How do you grip a protein surface where greasy side chains sit right beside charged ones? A binder has to cover the first kind without stranding the second away from water. That is the problem posed here by a bacterial response regulatory domain-containing protein, and the candidate is a 79-residue helical minibinder. Every structure and binding effect below is a model's prediction, not an experimental finding.

The target sequence is: MKKIETSCIIDDDPIFIYGTKRIMKEIDFCNDILVFNNGQDAMDGLNELTSQGKDLPSVIFLDLNMPIMNGWEFLEDFVQIPNNNREKVTVYIISSSVDPRDLERIKNYDVVNNYILKPLSPQDLEEVLESMI

The starting binder is: QKKKRLKYFSLKEVKKLFKEYGLDDFSSDKNLKLFIQFVFIMLESKIDDDESDEEIVESFEKLLIEWTQDFKEELKEQQ

Folding the sequences together gives this model.
């Protein structure tokens, strides 16, 4: 059984957060889950980890539509983190619907692996595990 | 077979169940749909092919109520 040490959820929807945590625990997806409800809190939290010399989460599930700092704004700030600190991090965009403009735009971000529709299923999470190990 | 069973867990039936248990519904139909999908996904990972539709419906209702109560409790603990 392969397992991620730390994953991160960046989403303001408490239902998505709750359901995803329950599914992650059911399949033993990771040891720890970081949760941020907007892009700014996420950037502050990730920068704090970097300043403490701690590893960033290996996988980030990022919602695009959030208050304060949306997912695109988060991505723009995230890629400014020095590459040696974030090179092991993969971002998955999560959304309630497919927008062709979003699909085209994510191609500009090498850190983004895939676009996944809500809800995250055990199969989705197992595919993430396979892609990282 | 299991995927066809999702249609038996409509928003209307869930709202009726919530009234029976004295639970308020979620703030929007979109949020409730997402919650139902998560509960069904969790149930689907646990059920056997030999369970009857009636047993599956009962298990779903039980899990849905448990998750709803647990979720509301977690929200209270966050303030």
């Amino acid at each position: 059984m392969k397992k991620i040490e730390t994953s991160c959820i960046i989403d303001d929807d408490p239902i998505f957060i709750y359901g995803t945590k329950r599914i992650m625990k059911e399949i033993d997806f990771c040891n720890d889950i970081l949760v941020f409800n907007n892009g700014q809190d996420a950037m502050d939290g990730l920068n704090e980890l970097t300043s403490q010399g701690k590893d960033l989460p290996s996988v980030i599930f990022l919602d695009l539509n959030m208050p304060i700092m949306n997912g695109w704004e988060f991505l723009e700030d995230f890629v400014q983190i020095p590459n040696n600190n974030r090179e092991k991090v993969t971002v998955y965009i999560i959304s309630s619907s497919v927008d062709p403009r979003d699909l085209e735009r994510i191609k500009n971000y090498d850190v983004v692996n895939n676009y996944i529709l809500k809800p995250l299923s055990p199969q989705d999470l197992e595919e993430v595990l396979e892609s990282m190990i | 077979q299991k995927k066809k069973r999702l249609k038996y867990f409509s928003l209307k039936e869930v709202k009726k169940l919530f009234k029976e248990y004295g639970l308020d519904d979620f703030s929007s139909d979109k949020n409730l749909k997402l919650f139902i999908q998560f509960v069904f996904i969790m149930l689907e990972s646990k059920i056997d092919d030999d369970e009857s539709d009636e047993e599956i419906v009962e298990s779903f209702e039980k899990l849905l109520i448990e998750w709803t109560q647990d979720f509301k409790e977690e929200l209270k603990e966050q303030q």

The target offers a helical face carrying Ile15, Phe16, Tyr18, Gly19, Arg22, Ile23 and Glu26, next to a stretch from Pro119 to Pro122. The binder meets it mainly with helices 3 and 4. Each mutant is made from, and compared with, the best design so far, and its mutations carry forward only if it does better.

With p.Phe38Ile + p.Leu75Val, predicted binding is sharply reduced. The binder's Phe38 lies across target Phe16, Gly19, Thr20, Ile23 and Pro119, while its Leu75 only grazes target Pro14. Branched isoleucine may fit poorly where the flat ring sat, but the model cannot place this mutant reliably.

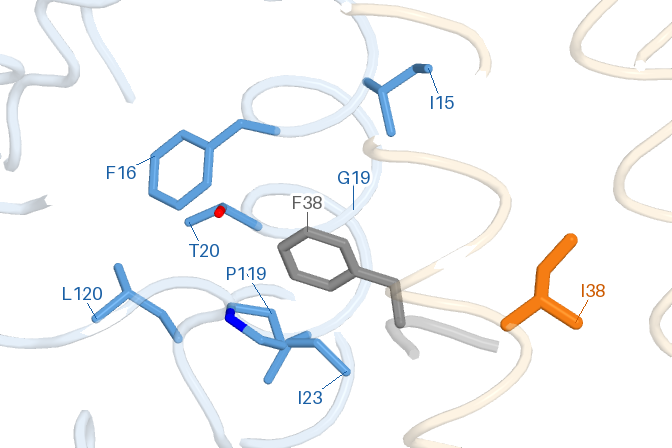
The p.Phe38Ile mutation, overlaid on the earlier pose near target Phe16, Gly19 and Pro119, with the old side chain gray, the new one orange and target residues blue. Only one of the repeated predictions is pictured each time, with dashes for its possible hydrogen bonds; only those that persist from model to model count as bonds in the text.

The pair p.Phe38Met + p.Asp70Trp is expected to hurt badly. On helix 4, the binder's Asp70 hydrogen-bonds to target Tyr18 and forms a salt bridge with target Arg22. Tryptophan is bulky and uncharged, but with no dependable pose, its effect cannot be separated from that of replacing the ring.

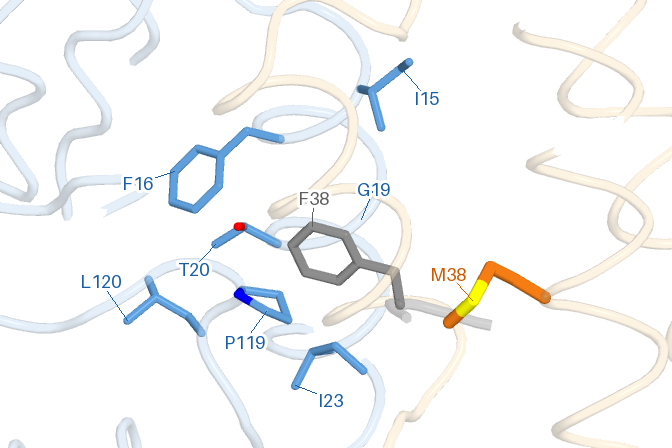
The p.Phe38Met mutation, overlaid on the earlier pose near target Phe16, Ile23 and Pro119.

By the model, p.Lys46Arg + p.Glu58Lys is far less likely to bind. The binder shifts, position 46 loses its faint touch on target Glu26, and position 58 has no lasting target contact either way. Those contacts do little to explain the drop.

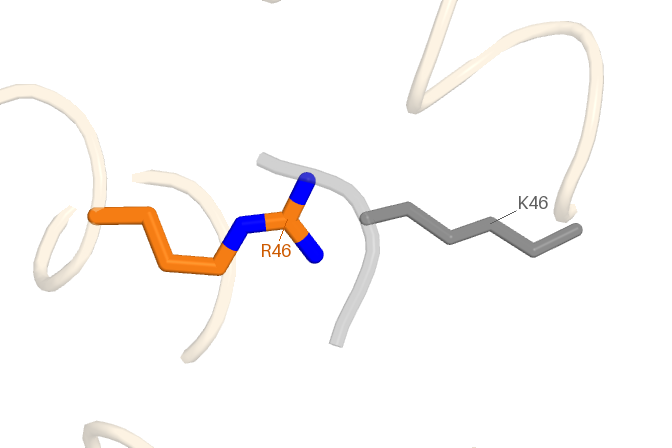
The p.Lys46Arg mutation, with the old binder overlaid on the new pose and no target residue close enough to draw.

Predicted binding is essentially unchanged by p.Phe38Ser + p.Met42Val + p.Ser45Glu. The binder's small Ser38 only brushes the target, and Val42 keeps target Ile23 and Glu26 but loses Arg22. Meanwhile binder Glu45 reaches target Pro122, and binder Phe18 and Ile41 settle against target Ile15 and Ile23, respectively. These gains may offset the missing ring.

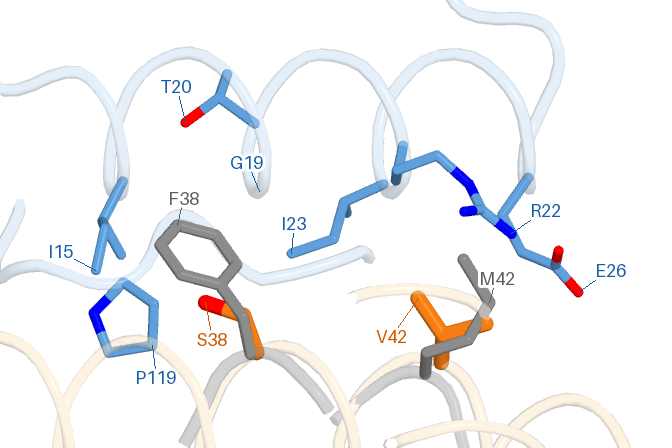
The p.Phe38Ser and p.Met42Val mutations near target Gly19, Ile23 and Glu26.

For p.Phe38Arg + p.Ile41Glu + p.Met42Phe, predicted binding falls steeply. The original binder residues cover the target's largely nonpolar surface from Phe16 and Ile23 across to Pro122. Burying two charges there would plausibly be costly, though no trustworthy pose emerges to confirm it.

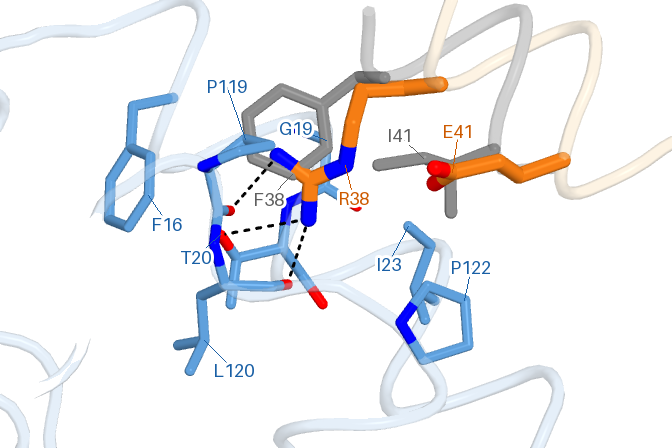
The p.Phe38Arg and p.Ile41Glu mutations near target Ile23, Pro119 and Pro122.

The model rates p.Asn31Trp + p.Phe35Ile as much less likely to bind. Both binder positions still touch target Ile15, and Ile35 keeps target Tyr18. Elsewhere, binder Leu34 loses target Pro119 and binder Met42 loses target Arg22, suggesting that the reshaped side chains unseat helix 3.

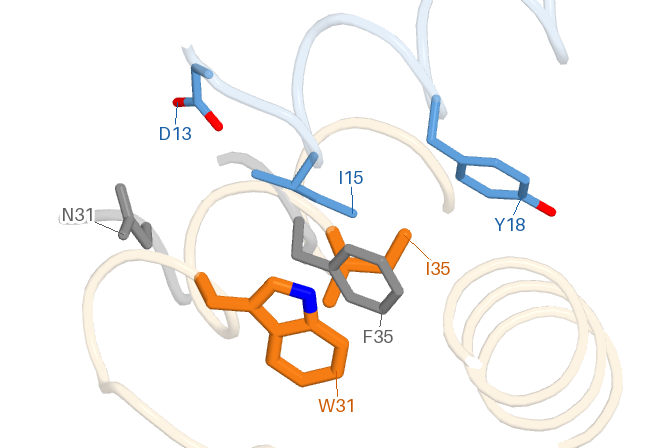
The p.Asn31Trp and p.Phe35Ile mutations near target Asp13, Ile15 and Tyr18.

Combining p.Phe35Val + p.Phe38Leu + p.Ile41Val reduces predicted binding. All three binder side chains stay greasy but shrink. Val41 keeps its partners, whereas Val35 loses target Tyr18, and Leu38 trades target Phe16, Thr20 and Ile23 for Ile15. Thinner coverage is a likely cause.

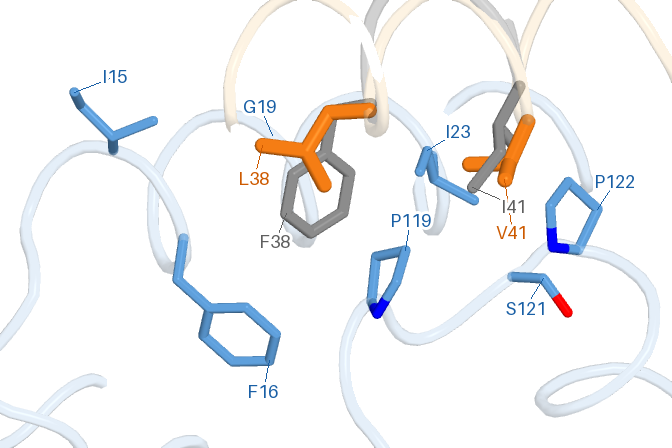
The p.Phe38Leu and p.Ile41Val mutations near target Gly19, Pro119 and Pro122.

With p.Phe35Ile + p.Gln37Trp, predicted binding holds about level. The binder's Trp37 extends from target Pro119 to Leu120 and Ser121, but binder Ile35 loses target Tyr18, and binder Met42 loses target Ile23 and Glu26. Since isoleucine at 35 can be tolerated, suspicion for the earlier drop leans toward p.Asn31Trp.

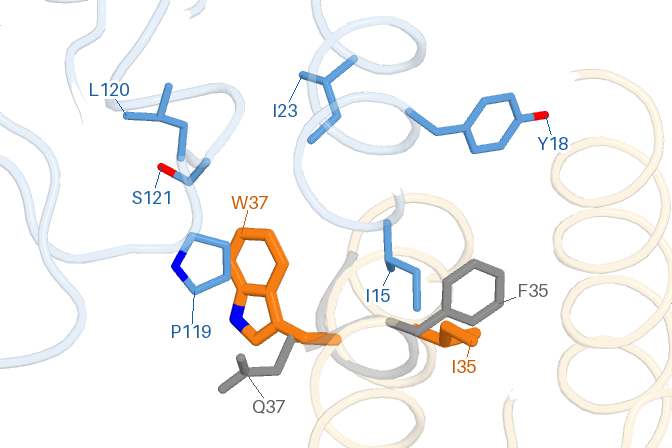
The p.Phe35Ile and p.Gln37Trp mutations near target Ile15, Tyr18 and Pro119.

The mutant p.Phe38Leu + p.Met42Lys is less likely to bind, by the model. Binder Lys42 forms a salt bridge with target Glu26, but neither it nor Leu38 touches target Ile23. An exposed charge pair, competing with water, may not repay the lost nonpolar contact.

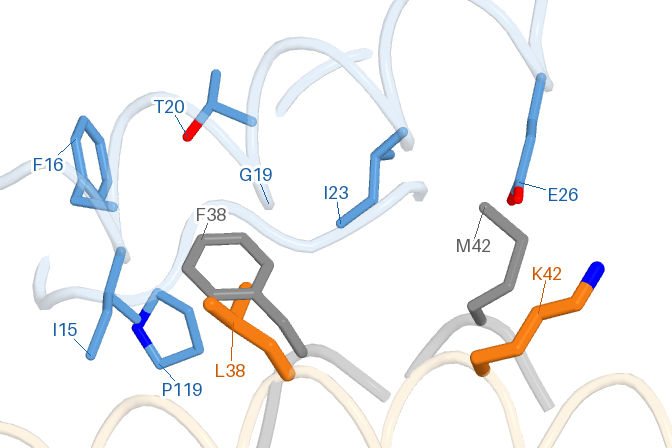
The p.Phe38Leu and p.Met42Lys mutations near target Gly19, Ile23 and Glu26.

A large reduction in predicted binding follows p.Phe35Tyr + p.Lys46Tyr + p.Trp67Met. The binder's Phe35 and Trp67 both rest on target Tyr18, with Trp67 also against target Arg22, while Lys46 sits at the rim. Altering both rings may disrupt that cluster, but the mutant's placement is too uncertain to tell.

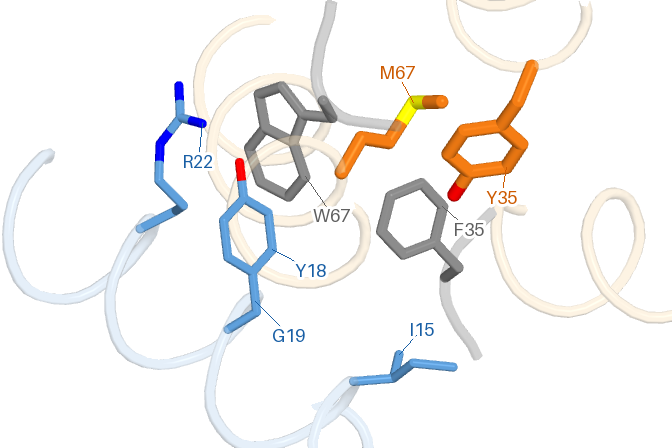
The p.Phe35Tyr and p.Trp67Met mutations, overlaid on the earlier pose near target Ile15, Tyr18 and Arg22.

Making p.Lys30Leu + p.Asp70Ala leaves predicted binding much the same. Binder position 30 gives up a glancing contact with target Ser96, and Ala70 can make neither the hydrogen bond to target Tyr18 nor the salt bridge to target Arg22. Those tidy polar bonds appear dispensable, perhaps because water can replace them.

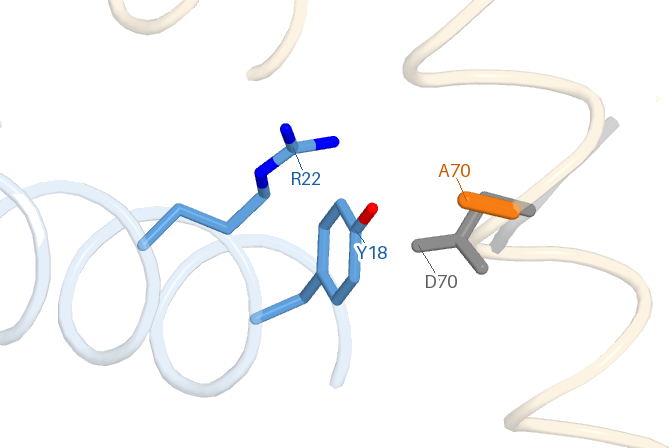
The p.Asp70Ala mutation near target Tyr18 and Arg22.

The pair p.Asn31Tyr + p.Phe71Val is expected to hurt. Binder Tyr31 adds contact with target Asp13, but Val71 no longer reaches target Pro14, and binder Phe35 slips off target Tyr18. Despite some gains nearby, a ring added at 31 seems a poor exchange for the one removed at 71.

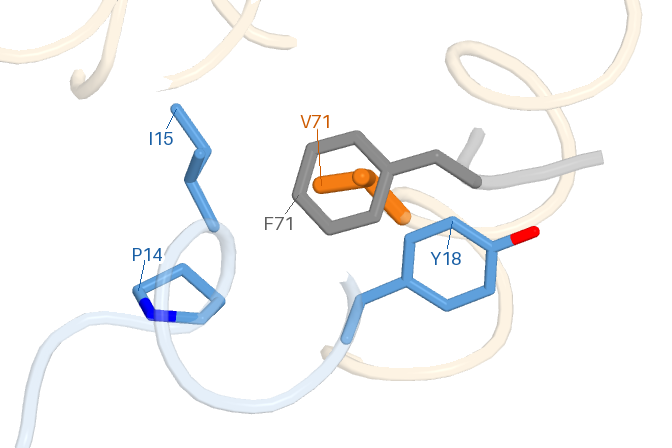
The p.Phe71Val mutation near target Pro14, Ile15 and Tyr18.

With p.Ile41Leu + p.Ser45Glu, predicted binding is improved. The binder's Leu41 touches the same target Pro119, Ser121 and Pro122 as before, while the longer Glu45 swaps a faint touch on target Glu26 for packing against Pro122. Both residues generally favor helices more than those they replace, so fit and helix stability could each contribute. This becomes the best design so far, and both mutations carry forward.

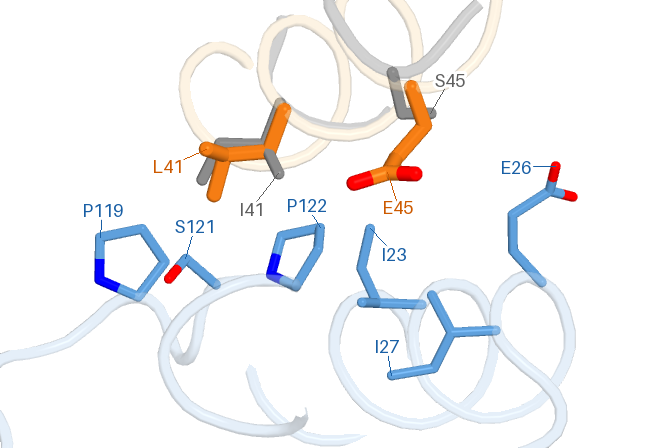
The p.Ile41Leu and p.Ser45Glu mutations near target Glu26, Pro119 and Pro122.

On that new background, p.Phe18Tyr + p.Leu34Val + p.Phe35His greatly reduces predicted binding. The shorter binder Val34 keeps target Ile15 but loses Phe16 and Pro119. The more polar His35 only skims target Ile15 and Tyr18, and the binder's Tyr18, on helix 2, makes no lasting contact. The nonpolar cover around target Ile15 appears to loosen.

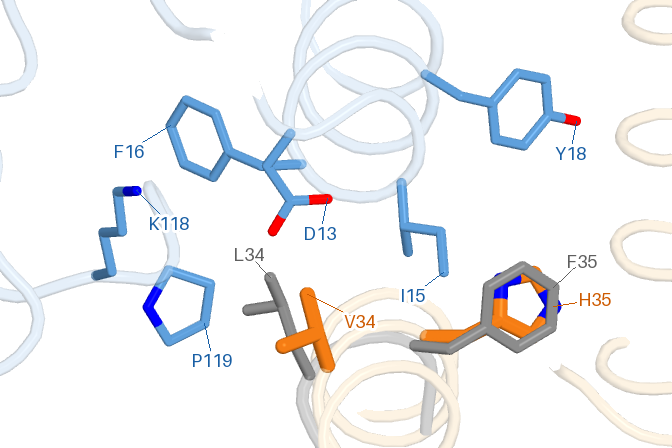
The p.Leu34Val and p.Phe35His mutations near target Ile15, Phe16, Tyr18 and Pro119.

Predicted binding barely moves with p.Phe38Ser + p.Met42Val, now alongside binder Leu41 and Glu45. Ser38 again gives up most of the ring's contact, while binder Phe18 and Phe26 pack against target Ile15 and binder Leu34 reaches target Lys118. A small residue may let its neighbors resettle in a way that the mid-sized replacements do not.

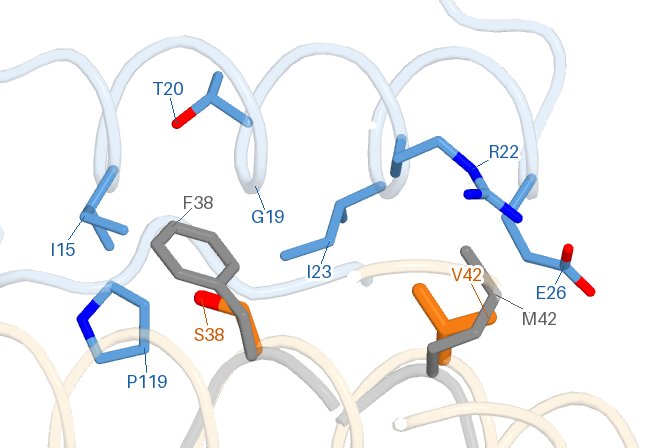
The p.Phe38Ser and p.Met42Val mutations near target Gly19, Arg22 and Ile23.

The model finds p.Val39Ala + p.Ser52Pro far less likely to bind, and gives it no reliable pose. Neither binder Val39, in helix 3, nor Ser52, in a loop, has a steady target contact to lose. A smaller side chain or a stiffer loop might instead disturb the binder's own fold.

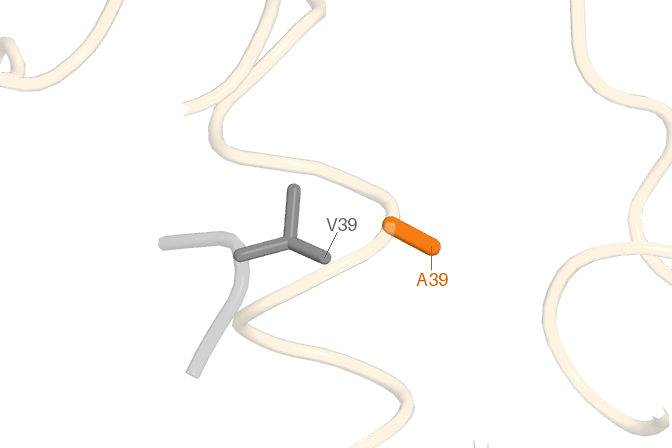
The p.Val39Ala mutation, overlaid on the earlier pose, with no target residue close enough to draw.

The combination p.Phe26Tyr + p.Glu74Ile + p.Leu75Met is expected to help. The binder's loop residue 26, by now resting on target Pro14, stays there as tyrosine. Binder Ile74 puts a nonpolar side chain against target Tyr18, and flexible Met75 packs on target Pro14 where leucine only grazed it. Better cover of these rings is a plausible reason, though no single mutation can take the credit. All three carry forward into the new best design so far.

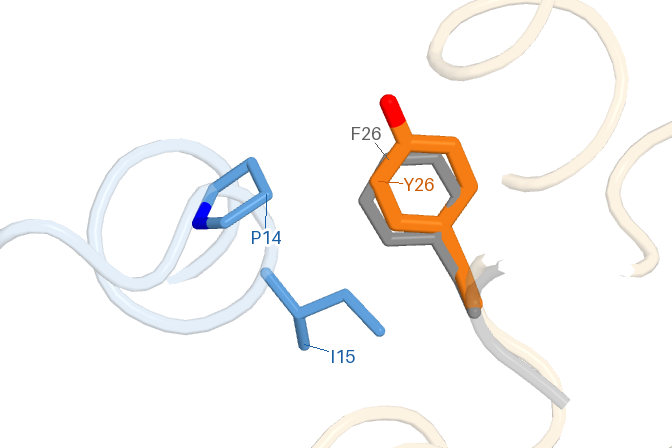
The p.Phe26Tyr mutation near target Pro14 and Ile15.

Adding p.Lys30Arg + p.Phe38Tyr leaves predicted binding about where it was. Binder Arg30 still just brushes target Ser96. Binder Tyr38 keeps the ring's contacts and adds hydrogen bonds to target Thr20 and the backbone of target Leu120. These may only repay the cost of taking a hydroxyl out of water.

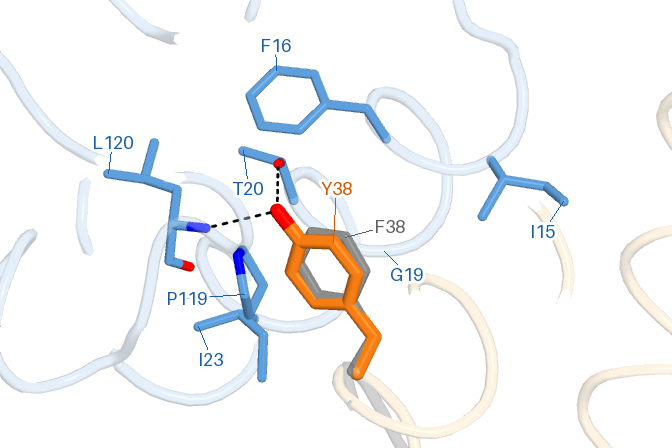
The p.Phe38Tyr mutation near target Thr20, Pro119 and Leu120.

With p.Lys46Arg + p.Asp48Ser, predicted binding is effectively unchanged. Binder Lys46 by now forms a salt bridge with target Glu26, and arginine keeps it but also nears the like-charged target Arg22. Loop position 48 stays clear of the target. This tolerance hints that p.Glu58Lys drove the earlier drop, although the background differs.

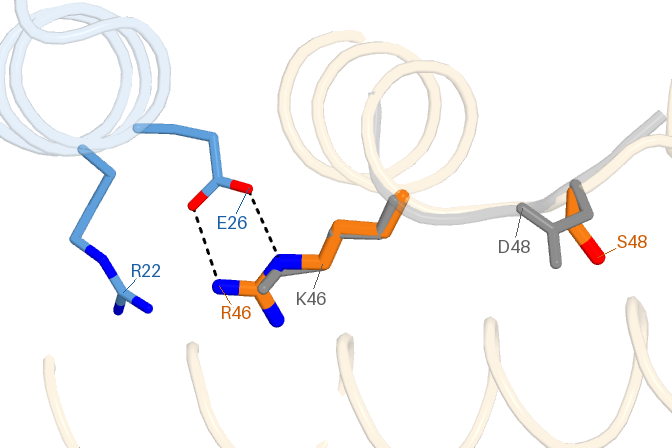
The p.Lys46Arg and p.Asp48Ser mutations near target Arg22 and Glu26.

The best design overall carries p.Phe26Tyr + p.Ile41Leu + p.Ser45Glu + p.Glu74Ile + p.Leu75Met. Its predicted binding is improved over the start, and the model is confident in its interface.

Its sequence is: QKKKRLKYFSLKEVKKLFKEYGLDDYSSDKNLKLFIQFVFLMLEEKIDDDESDEEIVESFEKLLIEWTQDFKEIMKEQQ

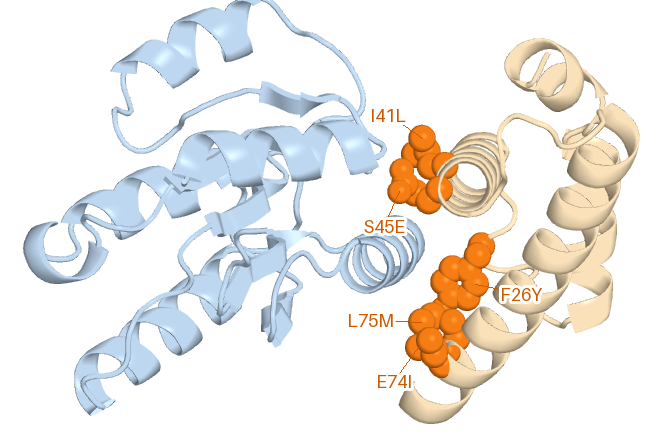
The whole final complex, with the target pale blue, the binder pale orange and side chains that differ from the start as orange spheres.

What the predictions favor against this target is broad nonpolar cover. On helix 3, that means binder Leu34 and Phe35 over target Ile15, Leu41 along target Pro119 to Pro122, and Met42 on target Ile23. Binder position 38 accepts phenylalanine or tyrosine over target Gly19, or serine when paired with Val42. On helix 4, the favored design surrounds target Tyr18 and Pro14 with Trp67, Phe71, Ile74 and Met75, helped by Tyr26 from the loop. Charges fit at the rim, as with binder Glu45 and Lys46, but extra hydrogen bonds and salt bridges bring no clear predicted gain.

The predictions argue against large rings at binder position 31, mid-sized nonaromatic residues at 38, charges at 38, 41 or 42, and shrinking Leu34, Trp67 or Phe71. They also suggest care at positions that never touch the target. Since every mutant changes several residues, these preferences are inferred from combinations.